The target is an Ig-like domain-containing protein from Xenorhabdus, possibly one domain of it: MDVYINNKFIRFLSYISFLFLPLVSMHVSAAVKLGEVEITSPHPEVNGDGKQAHTYRVKVTDATSGAALPGLSFDRDKVIWQAVHPDGKYDYGQLAKDGKLVFGNQSLTTDKDGYLTTTLSSSVGLDNVQAKLALMTEEGKQESIADSVVNFRAVE

The starting design is a 64-residue minibinder: SIAAEVERVIKNAEPTQEGIERLEAMIKRTLAIKKKVPNPDKSTELMLLMYQLNQAKEEAKAQQ

Predicted starting complex, target first:
Amino acid sequence: MDVYINNKFIRFLSYISFLFLPLVSMHVSAAVKLGEVEITSPHPEVNGDGKQAHTYRVKVTDATSGAALPGLSFDRDKVIWQAVHPDGKYDYGQLAKDGKLVFGNQSLTTDKDGYLTTTLSSSVGLDNVQAKLALMTEEGKQESIADSVVNFRAVE
Amino acid sequence: SIAAEVERVIKNAEPTQEGIERLEAMIKRTLAIKKKVPNPDKSTELMLLMYQLNQAKEEAKAQQ
Repeated sequence: MDVYINNKFIRFLSYISFLFLPLVSMHVSAAVKLGEVEITSPHPEVNGDGKQAHTYRVKVTDATSGAALPGLSFDRDKVIWQAVHPDGKYDYGQLAKDGKLVFGNQSLTTDKDGYLTTTLSSSVGLDNVQAKLALMTEEGKQESIADSVVNFRAVE
Repeated sequence: SIAAEVERVIKNAEPTQEGIERLEAMIKRTLAIKKKVPNPDKSTELMLLMYQLNQAKEEAKAQQ
């Protein structure tokens, strides 16, 4: 059994290895991949009042198989939630400097379905805020990124 | 401070090979400092500085 299976797999793997060498190279630097951002809100429109928030979640999958990766933990400094203002400025959830955009309930371990989650609120009205999750390398490069666009209605 | 140095290096970045090399050198220096920092908030701050430096590097490459 083992010898018979190994011989067939060796022949098959030799052919596949030749054709998929670029794929193996593509996976050396990344073990996981971020899926699409899923956004929910309990409100029909989220107010920029510092109270209402969008809820974001992003599925984390194995880059090779596409399988969800539940219970996977990340170092805090390698999971970066960030927001890009319409004028091109950046706020970072861990170190937000102006306090207008606030990320809350940031998870560092994927849940039972493989999701990382956070919330985003704004103390002011803002349109076309691009919210991003980035997984970072040790050298501060983006390894994977997921993003979405949201609005916060101006209120009096 | 390291944040002030990073800001200055980004502000003065040129779309030349020399400008790119200065950004790379600052990334390496910032990483070396980060490896010695035990505080997780400071470590995150240093990671974000390296991220900004990498963004400036990619912009300089695109304009080169």

The site on the target combines strand residues, including Ile80, Gln82, Tyr92 and Met136, with a helical stretch carrying Arg76 and Asp77. Loops contribute Leu95 and the segment from Thr137 to Gln142. The binder meets this surface mainly with its third helix, assisted by Leu31 and Lys34 on its second. Below, residues numbered up to 64 are the binder's, and higher numbers are the target's. All structures and binding outcomes here are computational predictions, and none has been measured.

Trial 1 makes the change K57I, and predicted affinity increases. The binder's Lys57 sits near the target's Lys141, putting like charges together. Ile57 makes no lasting contact with the target, so the benefit probably comes from removing that repulsion. The variant becomes the best design so far.

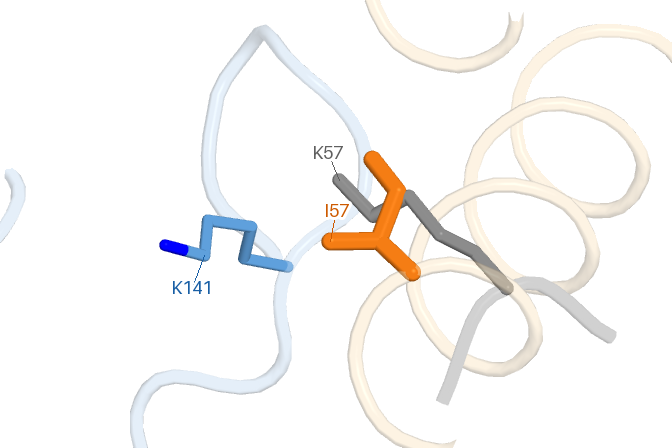
K57I beside the target's Lys141, with the old side chain in gray, the new one in orange and target residues in blue. Throughout, dashed lines are the polar contacts of just the one model drawn; the discussion ignores those that don't recur across predictions.

Trial 2 combines V37T, T44Y and Y51F, and it underperforms in silico by a wide margin. Position 37, in a binder loop, stays clear of the target. Thr44 rests against Leu95, whereas the larger Tyr44 lies against Arg76, Asp77 and Ile80. Phe51 keeps Met136 and Gln142 as neighbors and adds Gln82, but without a hydroxyl it loses the hydrogen bond to Gln142. The loss cannot be assigned to one change, and none is kept.

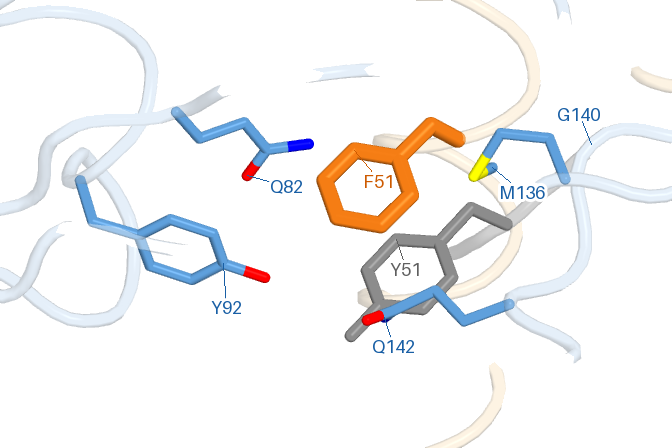
Y51F with the target's Gln82, Tyr92, Met136, Gly140 and Gln142.

Trial 3 tests T44Y alone, which is expected to give a weaker binder. The tyrosine retains Leu95 and also reaches Arg76, Asp77, Ile80 and Gln94, while the binder's Leu48 picks up Ile80. A broader footprint is not automatically a better fit. The ring may be hard to accommodate one helical turn from Leu48. Thr44 stays.

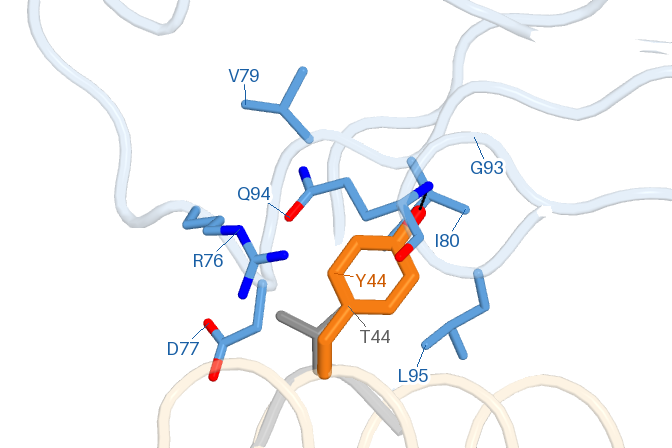
T44Y, with the old binder laid onto the new pose, near the target's Arg76, Asp77, Ile80, Gln94 and Leu95.

With K34P and L48A in trial 4, predicted affinity decreases sharply. The variant cannot be placed reliably on the target, so its contacts are unknown. Proline removes the salt bridge from Lys34 to Asp77 and may distort the second helix, while alanine shortens a side chain that lies against Tyr92 and Leu95. Either could contribute, and both are dropped.

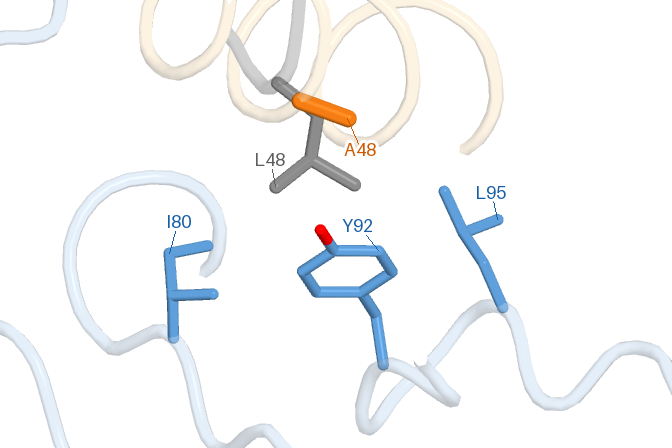
L48A, with the variant laid onto the earlier design's pose, near the target's Ile80, Tyr92 and Leu95.

Trial 5 pairs K34R with E45D and is expected to be a much weaker binder. Arg34 preserves the salt bridge to Asp77 and adds one to Glu138, while Asp45 gives up only a glancing contact with Leu95. These contacts do not explain so large a loss. Aspartate's poor helix-forming tendency is one possibility. The best design so far is unchanged.

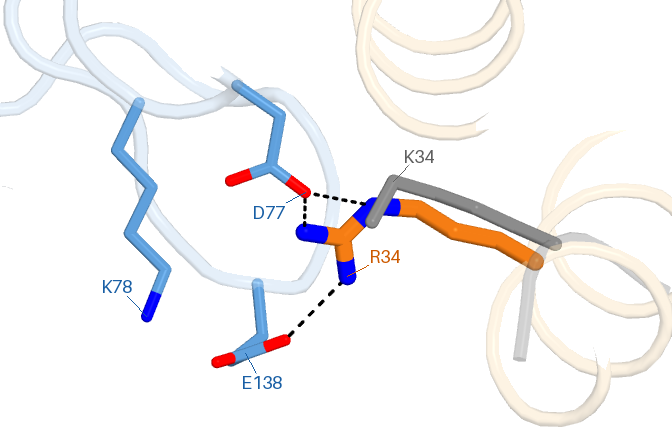
K34R with the target's Asp77, Lys78 and Glu138.

Trial 6 brings together T44Y, L48V and Y51F, and it outperforms the best design so far in silico. The binder shifts on the target. Tyr44 lies against Asp77, Ile80, Gln94 and Leu95 and hydrogen bonds to the backbone of Gly93. Val48 keeps Tyr92 but releases Leu95. Phe51 leaves Gln142 for a largely nonpolar patch formed by Ile80, Gln82, Tyr92, Ala134, Met136 and Ile145, and the binder's Gln52 gains a hydrogen bond to Tyr92.

The same two aromatic changes fare badly in trial 2, where Leu48 is present. A reasonable inference is that a smaller residue between them lets both rings settle, although that trial also includes V37T. All three changes are carried forward.

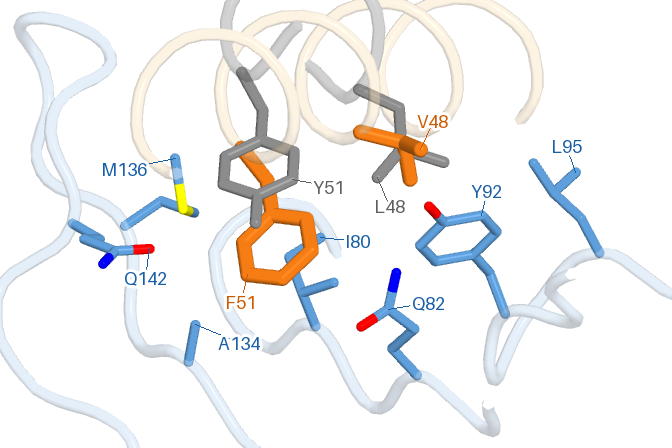
Y51F and L48V among the target's Ile80, Gln82, Tyr92, Leu95, Ala134, Met136 and Gln142.

Trial 7 introduces V48I, F51E and N54D, and predicted affinity falls steeply. Ile48 still touches Tyr92. Glu51 reaches only Met136 and Gln142, abandoning most of the phenylalanine's patch. Asp54 forms a salt bridge with Lys141 but loses the hydrogen bond from Asn54 to the Gly140 backbone. Replacing a well-packed ring with a charge is a likely cost, though it is not tested separately. The changes are discarded.

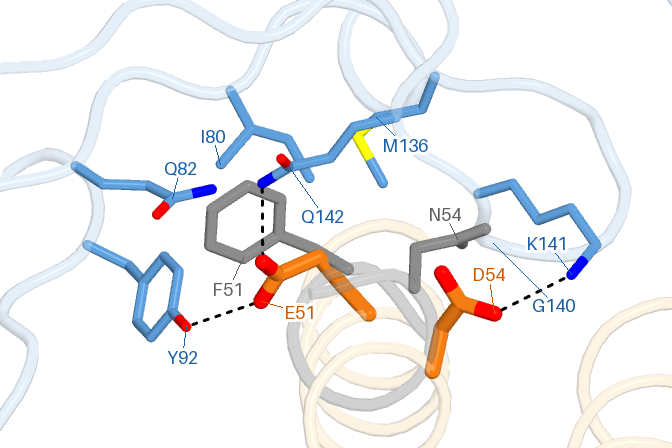
F51E and N54D with the target's Ile80, Gln82, Tyr92, Met136, Gly140, Lys141 and Gln142.

In trial 8, D41S, Y44F and N54F yield what is expected to be a far weaker binder. No dependable binding arrangement emerges. The changes remove the groups that form the salt bridge to Arg76 and the hydrogen bonds to the backbones of Gly93 and Gly140. Their separate costs are unknown, and the trial 6 design stands.

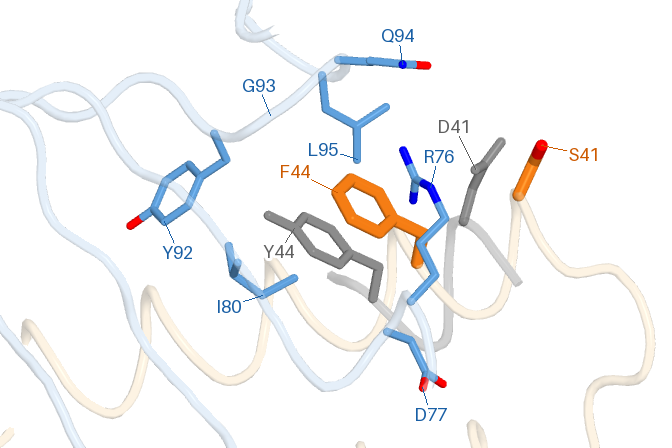
Y44F and D41S near the target's Arg76, Asp77, Ile80, Tyr92, Gly93 and Leu95.

Trial 9 makes L31V and E45K, and predicted affinity rises. On the second helix, Val31 touches the target's Glu139 just as leucine does. Lys45 loses the contact that Glu45 has with Leu95 and finds no steady replacement. The contacts at these positions offer no clear reason for the gain, but both changes join the best design so far.

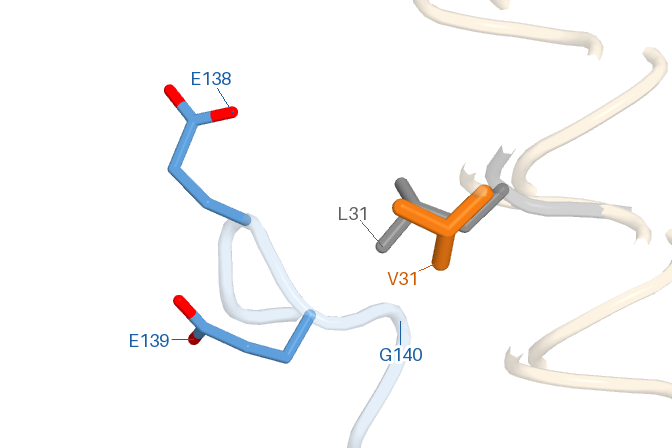
L31V beside the target's Glu138, Glu139 and Gly140.

Trial 10, with Y44V, M47W and Q52F, underperforms badly in silico. The prediction does not settle on a trustworthy complex. Valine removes the ring lying on Ile80 and Leu95, tryptophan adds bulk where the flexible Met47 fits against Ile80 and Met136, and phenylalanine cannot reproduce the hydrogen bond from Gln52 to Tyr92. Any of these might unseat the helix, and none is retained.

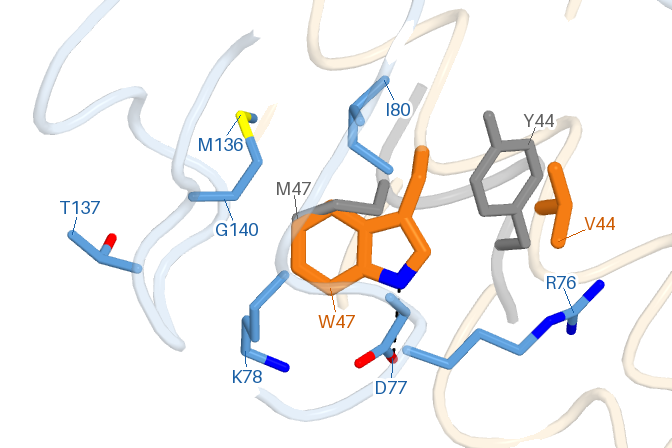
M47W and Y44V near the target's Arg76, Asp77, Lys78, Ile80 and Met136.

For the single change N54E in trial 11, predicted affinity decreases. Asn54 hydrogen bonds to the backbones of Gly140 and Gln142 and nestles against Lys141, whereas Glu54 merely touches Gln142. The neighboring binder residue Gln55 also trades its hydrogen bonds to Lys132 and Gln142 for one to Gln82. This loop seems to suit a short amide, which can both donate and accept hydrogen bonds, so Asn54 stays.

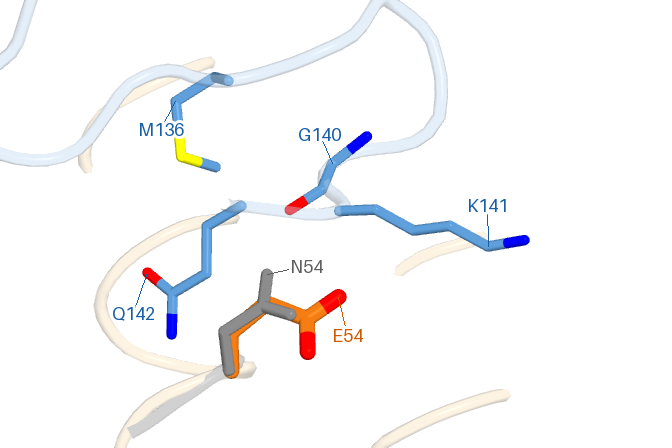
N54E with the target's Met136, Gly140, Lys141 and Gln142.

Trial 12 combines D41T and F51Y, and a much weaker binder is expected. Thr41 only grazes Arg76 and Leu95, forfeiting the salt bridge. Tyr51 hydrogen bonds to Gln82 and Gln142 but no longer reaches Ile80, Ala134 or Ile145. Its hydroxyl may draw the ring toward polar partners and away from the nonpolar patch. The lost charge pair could matter as well, and both changes are set aside.

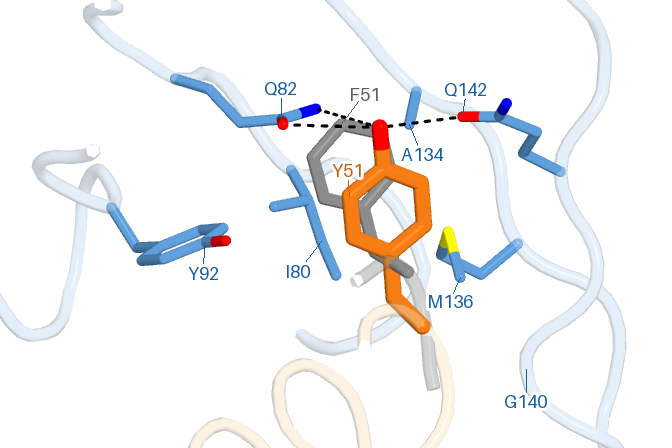
F51Y with the target's Ile80, Gln82, Tyr92, Ala134, Met136 and Gln142.

Trial 13 changes only V31A, and predicted affinity drops markedly. Alanine loses the contact with Glu139 that both valine and leucine provide. The effect spreads, with the binder's Ile27 leaving Gly140 and Phe51 leaving Ile80 and Ala134, despite a few new contacts elsewhere. Position 31 apparently needs enough bulk to brace the binder against this loop. Val31 is kept.

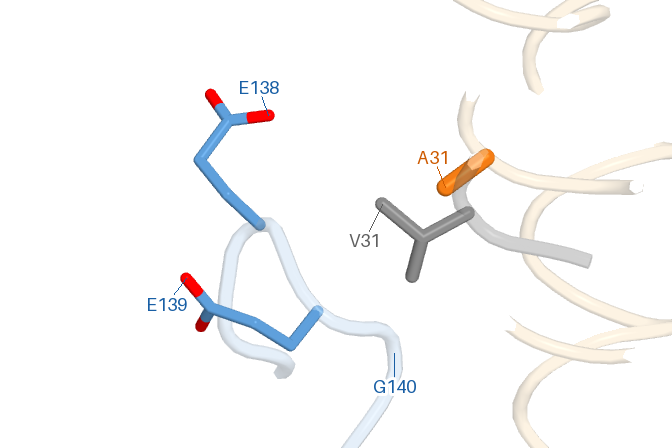
V31A beside the target's Glu138, Glu139 and Gly140.

Trial 14 makes Y44F, K45Y and V48A, and it is expected to be a stronger binder. Phe44 leaves the charged Asp77 and lies among Ile80, Tyr92, Gln94 and Leu95, a setting suited to a nonpolar ring. Tyr45 restores a contact with Leu95, and Ala48 still touches Tyr92. The binder's Lys34 also moves away from the like-charged Lys78. The result fits the idea that a small residue at 48 leaves room for nearby rings, though the credit cannot be divided. Phe44 and Ala48 also appear in the poorer variants of trials 8 and 4, respectively, so their context matters. This becomes the best design so far.

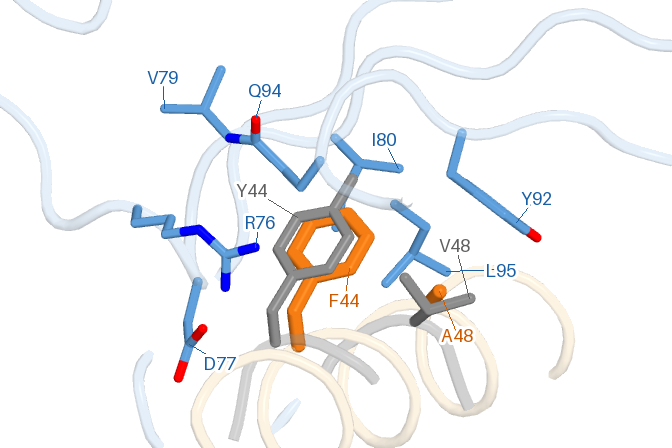
Y44F and V48A with the target's Arg76, Asp77, Ile80, Tyr92, Gln94 and Leu95.

Trial 15 introduces P40W, M47Y and Q55W, and it underperforms heavily in silico. Trp40 lies against Arg76 but loses the backbone hydrogen bond to it. Tyr47 spreads onto Asp77 and Lys78 and hydrogen bonds to Glu138. Trp55 touches Val84 and Lys132, giving up the hydrogen bonds to Lys132 and Gln142. Meanwhile, Lys34 switches from Asp77 to Glu138, and Asp41 loses its salt bridge to Arg76. The added bulk plausibly displaces these polar anchors, and the changes are not adopted.

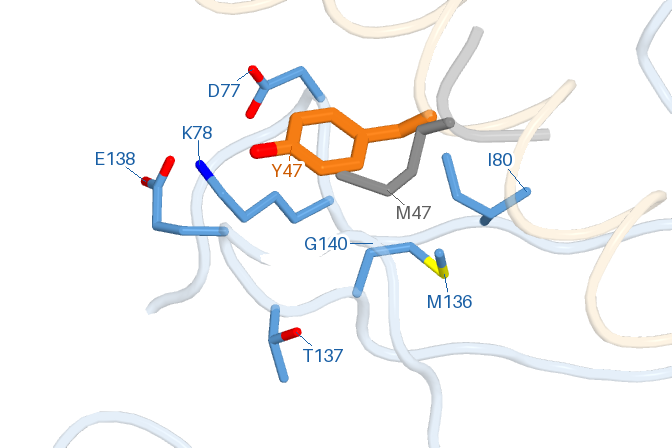
M47Y with the target's Asp77, Lys78, Ile80, Met136 and Glu138.

With D41Y and Q55E in trial 16, predicted affinity decreases greatly. Tyr41 loses the salt bridge to Arg76 and only brushes Leu95, and the backbone of Pro40 also lets go of Arg76. Glu55 forms a salt bridge with Lys132 but loses the hydrogen bond to Gln142. The new charge pair apparently does not compensate for these losses, and neither change is kept.

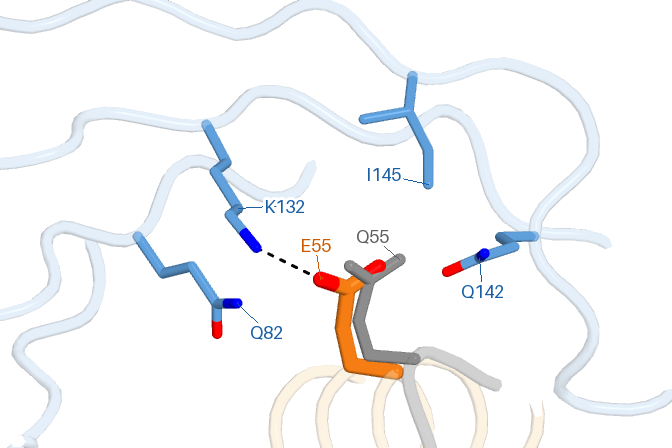
Q55E with the target's Gln82, Lys132, Gln142 and Ile145.

The best design overall comes from trial 14. It has a confidently modelled interface and is expected to be a far stronger binder than the start, from which it differs by L31V, T44F, E45Y, L48A, Y51F and K57I.

Its sequence is: SIAAEVERVIKNAEPTQEGIERLEAMIKRTVAIKKKVPNPDKSFYLMALMFQLNQAIEEAKAQQ

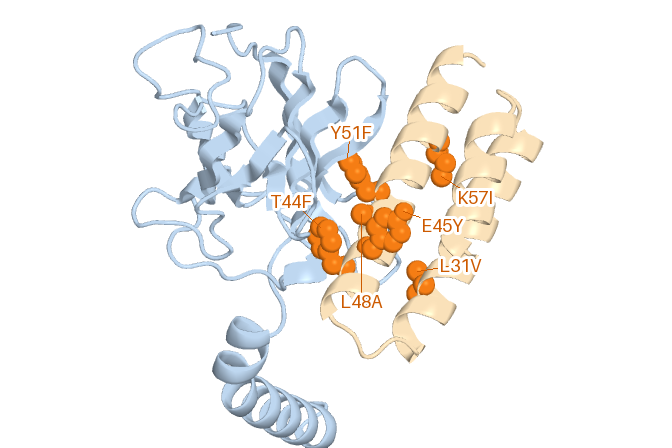
The whole final complex, with the target in pale blue, the binder in pale orange and side chains that differ from the start as orange spheres.

Against this target, the predictions favor a nonpolar center on the binder's third helix. Phe44 covers Ile80, Tyr92 and Leu95, Phe51 occupies the patch around Ala134, Met136 and Ile145, and a small residue at 48 sits between them. Flexible Met47 and aromatic Tyr45 extend that surface. On the second helix, position 31 needs more bulk than alanine against Glu139.

Around this center, the favored designs keep specific polar partners: Lys34 and Ser43 for the target's Asp77, Asp41 for Arg76, Gln52 for Tyr92, Asn54 for the Gly140 and Gln142 backbones, and Gln55 for Lys132 and Gln142.

The predictions most directly disfavor lysine at 57 near Lys141, glutamate at 54, alanine at 31, and tyrosine at 44 while Leu48 remains. Combined changes also argue, less conclusively, against replacing Asp41, putting a charge or hydroxyl at 51, or placing a large ring at 47. They favor side chains that fit together, since an extra contact or salt bridge alone does not ensure higher predicted affinity.